The binder covered a surface of the TsaA-like domain-containing protein that was made up largely of loops, where exposed hydrophobic side chains lay among charged residues and accessible backbone groups.

Target sequence: MEINPIGTAYKKESSDIMKIEIRQDYAEGLEGIDSLKEIVILYWMHELGKKERKKLKVHPRGDPTRPLAGVFTLRSPLRPNPIGVTKVRLVGREENSLFVEGLDAFDESPVVDIKKA

Starting sequence of the 90-residue minibinder: MSDADRILELIEAFFDNQGYEGFGSVRDVIERILSILARLRSDPGFAAFYAEVRRDFDSRDFDGDPDDAQYNFLVRFLAKTRRYVERAQQ

The predicted pose of the binder on its target:
């Protein structure tokens, strides 16, 4: 099984607006997206490496006074597949670029999918 | 030990399931790493990286008890910083 990134999220300087640049190969998938006010972005937290992705139990929110809990009961990025899922406001579009507000991805994060909110 | 090595040591301790033990809080972990990175700013690459991650940190609210967003940022900040520092040492 493979996941194919459809684009990349870029942080604009000092702005809450991020640009999602969709690869030309997937550009037809944007048809009709301008009518949506909100969309859900699925992105890869590419900062995490192999050791972090092997974690199955962590202290909730890193709090050492709480016992270890399974990562599937938490929102921790420490997990086998660090997929971010964030509902964002679509504020603009230029060709294959979407401009969104509220995305918590880091600069240059691979975007793996977009869904209706 | 170099400041770069100290950063890597602190990050590894966090990921070894210690969480923020020995740091006090999510905010304290981030601020400790940032203070060490600040000492490396004589190098233009570290200066640019510090400015980037400092801006990311300053744009968020870390007052009060940690929530999922603060913790998410911490984990990803540590991983990003480790990747940068490891590459810079090659």
């Amino acid at each position: 099984m493979e996941i194919n990134p459809i684009g990349t999220a870029y942080k604009k300087e000092s702005s809450d607006i991020m640009k999602i640049e969709i690869r030309q190969d997937y550009a037809e998938g944007l048809e009709g997206i301008d009518s949506l006010k909100e969309i859900v972005i699925l992105y890869w937290m590419h900062e995490l490496g192999k050791k972090e992705r092997k974690k199955l139990k962590v202290h909730p929110r890193g709090d050492p006074t709480r016992p270890l809990a399974g990562v599937f009961t938490l929102r921790s990025p420490l997990r086998p597949n660090p997929i971010g899922v964030t509902k964002v406001r679509l504020v603009g579009r230029e060709e294959n670029s979407l401009f969104v507000e509220g995305l918590d991805a880091f600069d240059e994060s691979p975007v793996v999918d977009i869904k209706k909110a | 030990m170099s400041d770069a090595d100290r950063i890597l040591e602190l990050i590894e301790a966090f990921f070894d399931n210690q969480g923020y033990e020995g740091f006090g809080s999510v905010r304290d972990v981030i601020e400790r790493i940032l203070s060490i990175l600040a000492r490396l700013r004589s190098d233009p690459g570290f200066a640019a990286f510090y400015a980037e991650v400092r801006r990311d940190f300053d744009s968020r609210d870390f007052d009060g008890d940690p929530d999922d967003a603060q913790y998410n940022f911490l984990v990803r900040f540590l991983a990003k910083t480790r990747r940068y520092v490891e590459r810079a040492q090659q």

Helix 4 of the binder ran across target residues R61, P77, F106 and E47. The end of helix 1 and the following loop met the target between E52 and P64, while helix 3 reached its K11. Every structure and every gain, loss or absence of change described here was computed rather than measured. Each mutant was compared with the parent sequence, meaning the best design at that point.

The first mutant, F73I, replaced a helix 4 phenylalanine that rested against target F106. The modelled interface deteriorated. Isoleucine still touched F106, and binder E12 gained a salt bridge to target K51, so the loss may have reflected a poorer fit of the branched side chain against an aromatic ring.

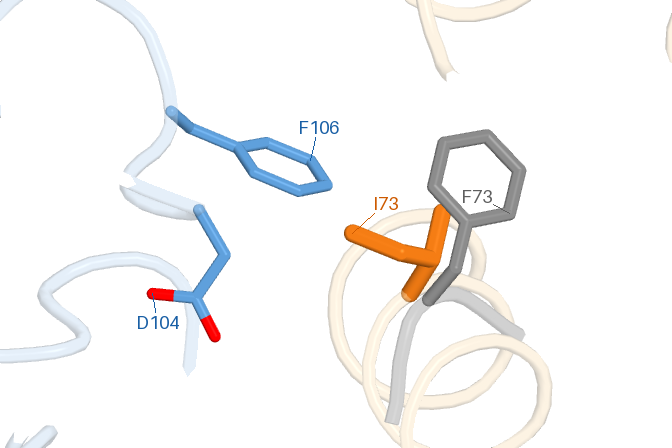
F73I beside target D104 and F106, with the old side chain in gray, the new one in orange and target residues in blue. Here and below, any dashes link polar atoms that lie close in one sampled model; the text counts only contacts that most of the models share.

D68E lengthened a helix 4 aspartate that formed a salt bridge with target R61 and lay against R75. Computed binding went down. The glutamate touched both arginines without forming a salt bridge, and binder Y20 lost contacts along target G62 to P64. Although the charge was conserved, the extra methylene may have disturbed the seating of the neighbouring loop.

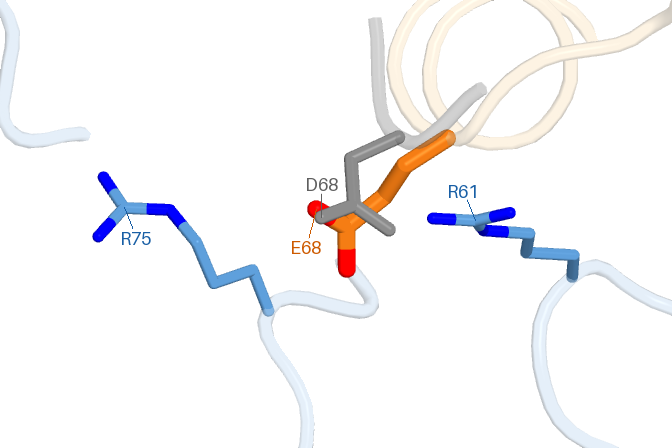
D68E with target R61 and R75.

In R76Q, the original helix 4 arginine contacted target M45, P77 and F106, paired with E47 and hydrogen-bonded to the backbone of D104. The substitution was predicted to strengthen binding, and this mutant became the parent sequence. Glutamine gave up the salt bridge but stayed against M45 and F106, bonding to the backbones of both D104 and F106. Its amide, which can both donate and accept hydrogen bonds, probably suited this exposed main chain. Binder S59 also gained contacts with target K11 and S14, and binder R60 with the backbone of target L103.

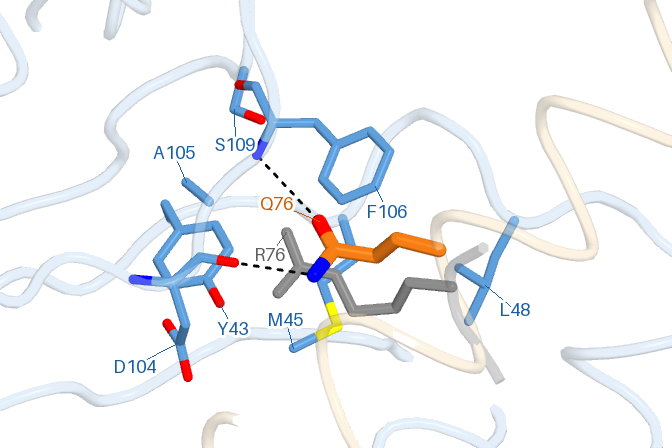
R76Q among target M45, D104, A105 and F106.

S59E placed a carboxylate on helix 3, where serine hydrogen-bonded to target K11 and touched S14. Computed binding fell sharply. The glutamate formed a salt bridge with K11, but the S14 contact disappeared, as did the bond from binder R60 to target L103. A small side chain probably allowed a close approach that the new charge pair could not make up for.

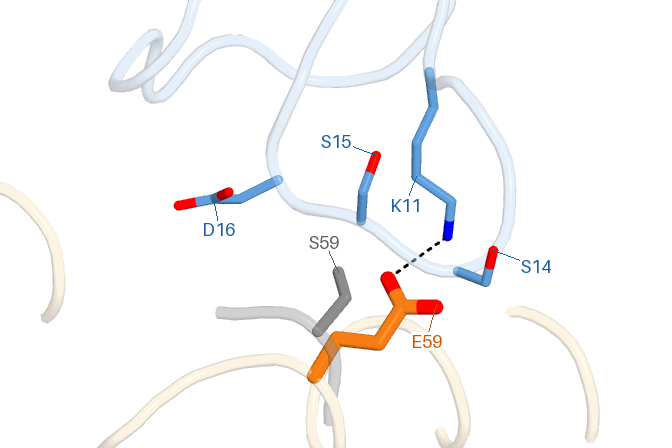
S59E near target K11, S14 and S15.

F73A+Q76D altered two binder residues that flanked target F106, the glutamine also touching M45 and bonding to the target backbone. The modelled interface deteriorated markedly. A73 made no persistent contact, D76 kept only F106, and binder S59 and R60 lost their bonds to target K11 and L103. Removal of the ring and the inability of aspartate to donate a side-chain hydrogen bond were both plausible causes.

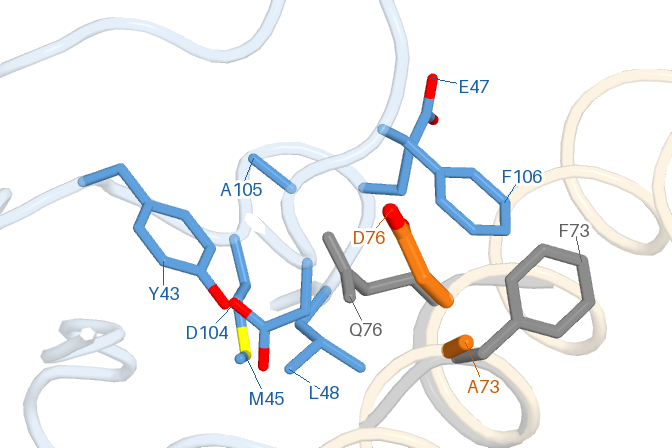
F73A+Q76D with target M45, D104 and F106.

Q18V changed a residue in the loop after helix 1 that only grazed the target around K55, V58 and H59. Computed binding was essentially unchanged, and the parent sequence was retained. Valine settled against K55 and V58, and its backbone bonded to that of H59. Why these added contacts brought no benefit was not evident.

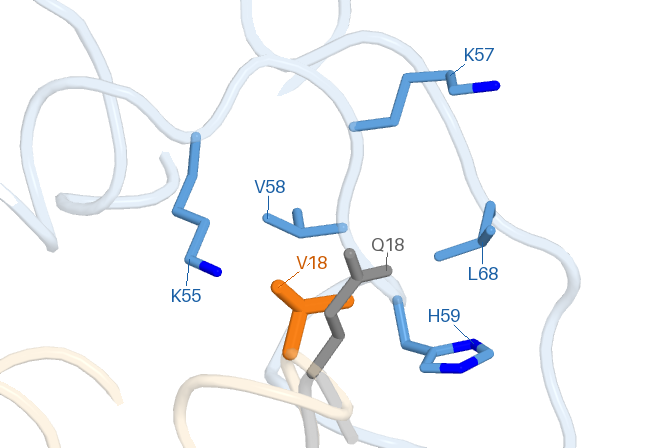
Q18V alongside target K55, V58 and H59.

Q76L+F77N replaced the glutamine bonded to the backbones of target D104 and F106, together with its helix 4 neighbour, which scarcely reached F106. The pair was predicted to weaken binding greatly. Leucine lay against target M45, L48 and F106, and asparagine touched F106, but the hydrogen bonds from position 76 were gone, along with contacts made by binder S59 and R60. Hydrophobic packing may have been a poor replacement for those bonds, although F77N could also have been responsible.

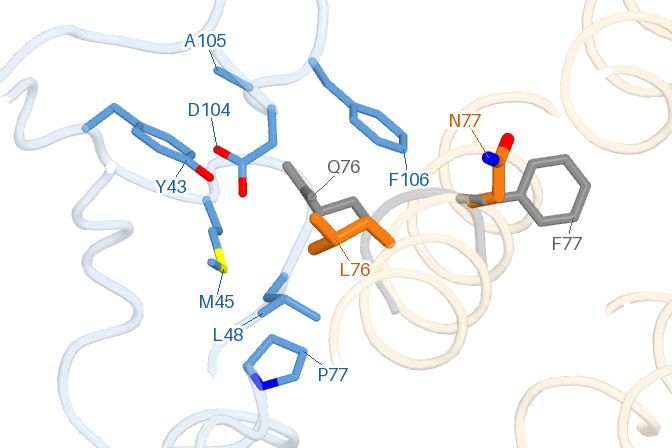
Q76L+F77N beside target M45, L48, D104 and F106.

Y20G removed a loop tyrosine that lay along target G62, D63 and P64 and shared a main-chain hydrogen bond with G62. Computed binding decreased. Glycine retained only a glancing contact with P64, and binder E21 lost its contact with the same proline. The smaller surface and greater flexibility of glycine probably loosened the loop.

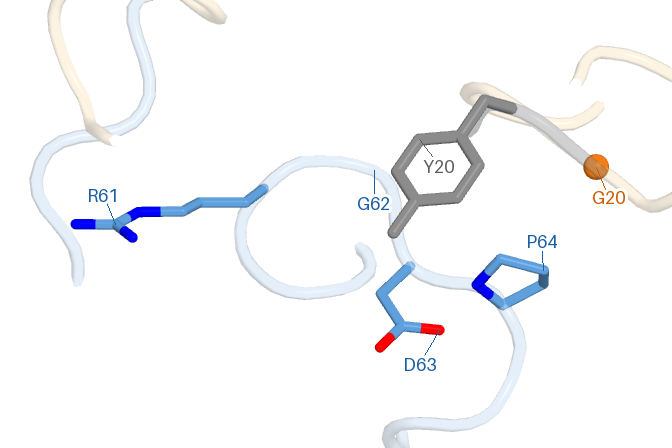
Y20G against target R61, G62, D63 and P64.

D16K+Y71Q combined a charge reversal in helix 1, where aspartate just brushed target K55, with replacement of a helix 4 tyrosine that contacted target R61, G62, S76 and P77. In this mutant the modelled interface deteriorated. K16 remained peripheral, whereas Q71 kept only R61 and P77. Loss of the broad ring spanning two target loops seemed the likelier cause, but neither substitution was examined alone.

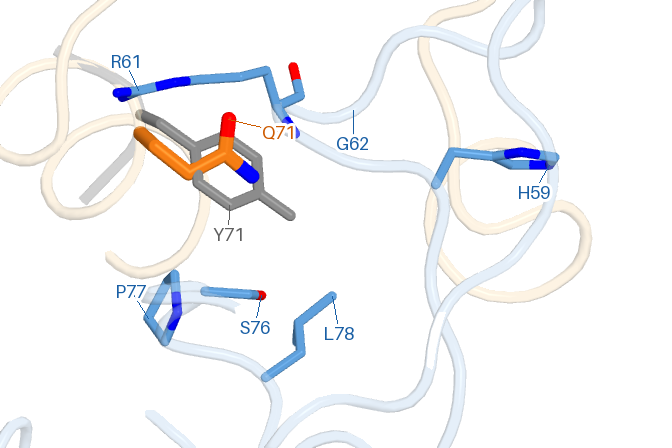
Y71Q among target R61, G62, S76 and P77.

In Q18P+F73M, the residues replaced were the loop glutamine loosely associated with target K55 and H59 and the phenylalanine against target F106. A large drop in computed binding followed. Proline reached target L78 and methionine touched D104 and F106, but binder V75 lost L78 and binder D56 lost its salt bridge to target K11. Proline may have constrained the loop unfavourably, and the F73I result suggested that losing the ring also carried a cost.

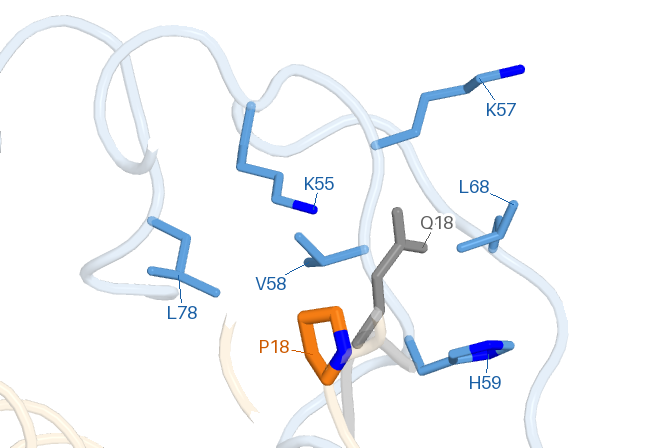
Q18P near target K55, V58, H59 and L78.

Y20L+F77H exchanged the tyrosine lying along target G62 to P64 and the phenylalanine at the fringe of target F106. These substitutions were predicted to weaken binding substantially. Leucine preserved the contact and backbone bond with G62 but no longer reached D63 or P64. Histidine touched F106, while binder S59 and R60 lost contacts, as they had in the mutant containing F77N. Either site could have accounted for the decline.

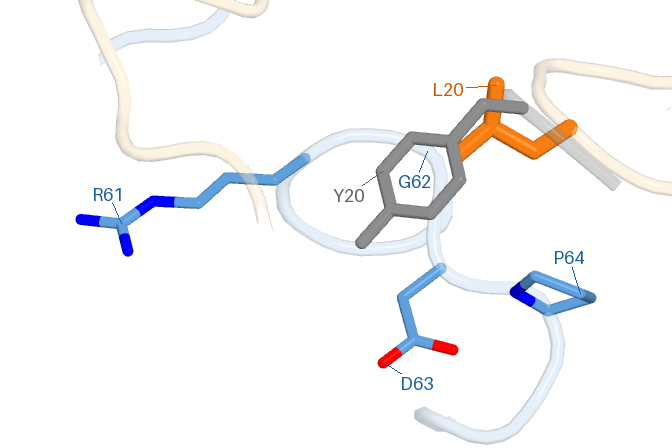
Y20L with target G62, D63 and P64.

Q76H changed only the glutamine that touched target M45 and F106 and bonded to the backbones of D104 and F106. Computed binding went down. Histidine lay against target E47 and F106 without making those bonds, and binder R60 lost its own to the backbones of target L103 and A105. The rigid imidazole apparently could not place its polar groups where the amide had, so polarity alone seemed insufficient.

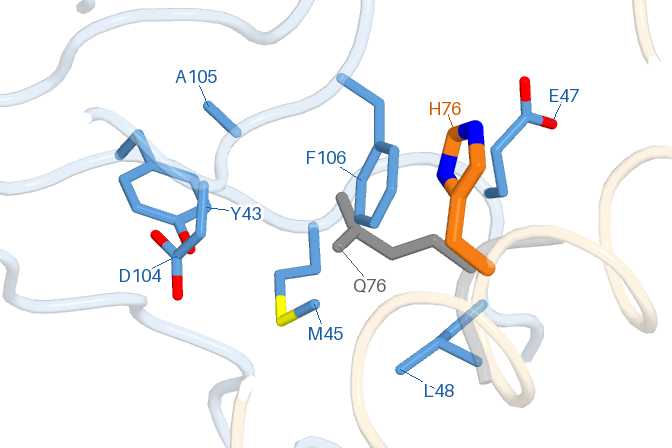
Q76H among target M45, E47, D104 and F106.

D68Y+F73Y introduced tyrosines in place of the aspartate, which in this parent sequence paired with target R61 and R75, and the phenylalanine beside target F106. The modelled interface neither improved nor deteriorated appreciably, and the pair was not kept. Y68 contacted target R75 and T86, Y73 stayed against F106, and binder K80 gained a salt bridge to target E47. The result was consistent with a preference for a ring at position 73 and with new contacts compensating for the lost charge at 68, although opposing effects could have cancelled.

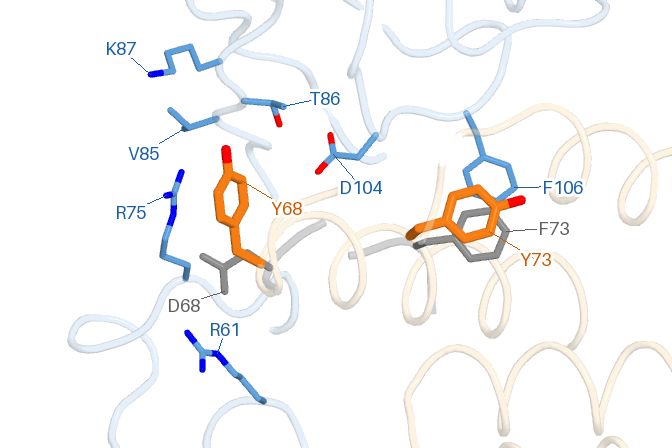
D68Y+F73Y with target R61, R75, T86 and F106.

Y20F+F77Y removed a hydroxyl from the ring lying along target G62 to P64 and added one to the ring that skimmed target F106. Computed binding dropped steeply. F20 had no lasting contact with the target, Y77 touched F106, and binder S59 and R60 again lost contacts. That loss accompanied every replacement of F77, suggesting that this phenylalanine helped to position helix 3 and the adjoining loop, though it was never changed alone.

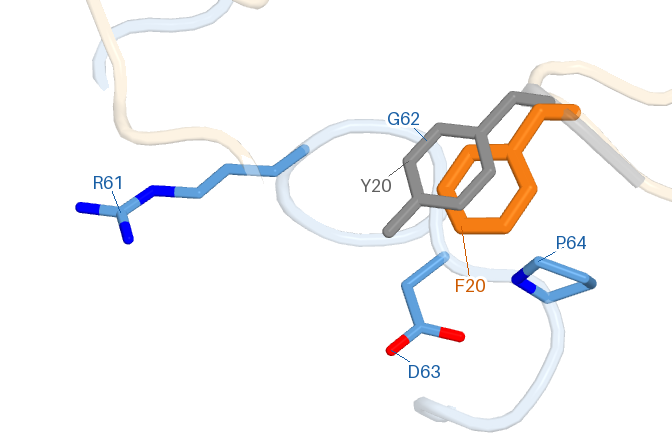
Y20F beside target R61, G62, D63 and P64.

F15I+R55S replaced a helix 1 phenylalanine, which contacted target E52 and L78 and bonded through its backbone to K55, and a helix 3 arginine at the margin of target E13 and S14. The modelled interface improved, and both substitutions entered the parent sequence. Isoleucine kept the backbone bond and lay against K55, while serine only brushed S14. On helix 4, A79 and R82 gained contacts with target E52 and K51, respectively, although binder D56 lost its salt bridge. Smaller side chains may have let helix 4 settle closer, but the gain could not be assigned to either one.

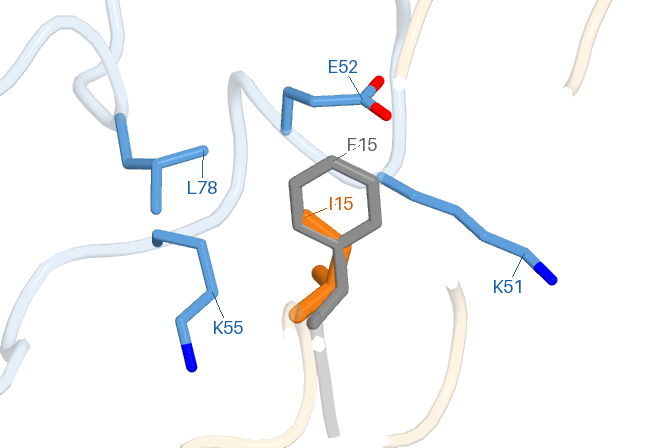
F15I near target K51, E52, K55 and L78.

A79R put a long, positively charged side chain on helix 4, where alanine sat against target E47, L48 and E52. It was predicted to weaken binding severely. The mutant could not be placed reliably on the target, so its contacts were unknown. Despite the nearby glutamates, the site probably had too little room for arginine.

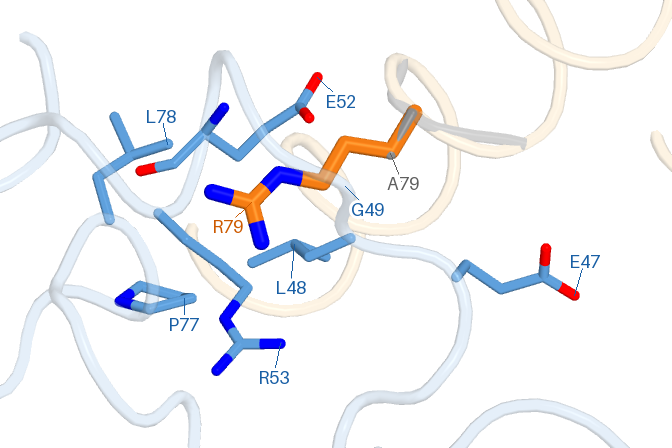
A79R superimposed on the pose of the parent sequence, with target E47, L48, E52 and L78.

D65F+V75A changed a loop aspartate that had no stable target contact and a helix 4 valine that touched target L48, P77 and L78. Computed binding went up, and both substitutions were kept. Phenylalanine reached target G102 and D104, while alanine retained L48 and P77. Binder D56 recovered its salt bridge to target K11 and binder S59 gained target S15, although Y20 lost its backbone bond to target G62. The benefit may have come from the added aromatic surface, the removal of a negative charge near D104 or closer seating of helix 4.

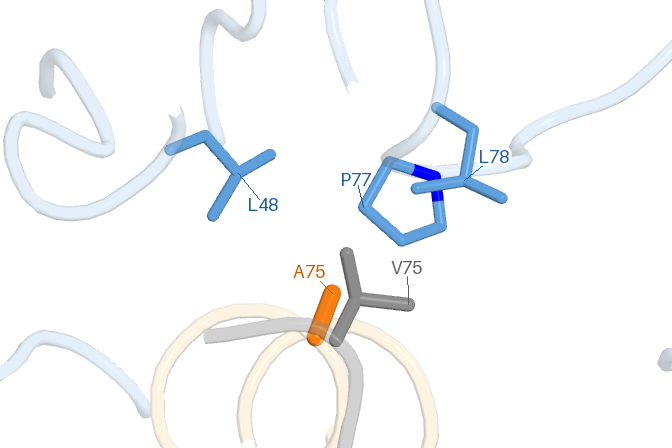
V75A against target L48, P77 and L78.

This mutant, carrying F15I+R55S+D65F+V75A+Q76 in place of R76, was the best design overall. Its interface was modelled with confidence, and its predicted binding was far stronger than that of the starting design.

Final sequence: MSDADRILELIEAFIDNQGYEGFGSVRDVIERILSILARLRSDPGFAAFYAEVRSDFDSRDFDGFPDDAQYNFLAQFLAKTRRYVERAQQ

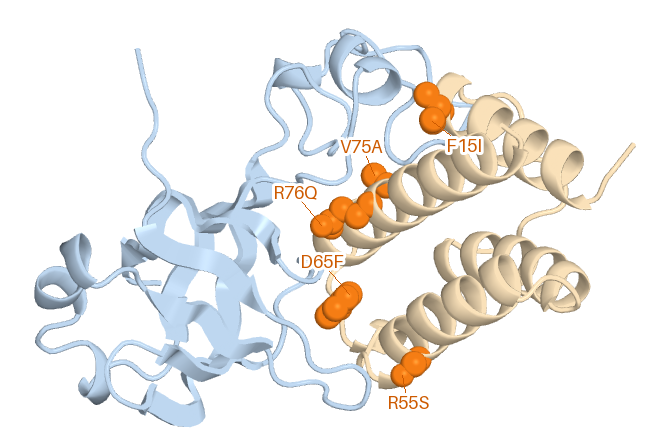
The final complex, with the target in pale blue, the binder in pale orange and side chains that differ from the start as orange spheres.

Taken together, the predictions favoured an interface carried by binder helix 4. The clearest preference was for glutamine at position 76, bonded to the backbones of target D104 and F106. Around it they favoured an aromatic ring at 73 against target F106, alanine at 79 beside target L48, aspartate over glutamate at 68 and, less certainly, tyrosine at 71. Outside this helix, they favoured a small polar residue at 59 near target K11 and tyrosine at 20 beside target G62. Isoleucine at 15 with serine at 55, and phenylalanine at 65 with alanine at 75, were supported only as pairs.

The predictions argued against long charged side chains at binder positions 59 and 79, glycine at 20, loss of the ring at 73 and, tentatively, replacement of F77. On this surface, a side chain of suitable size that could satisfy exposed backbone groups appeared more valuable than one that simply offered an opposite charge.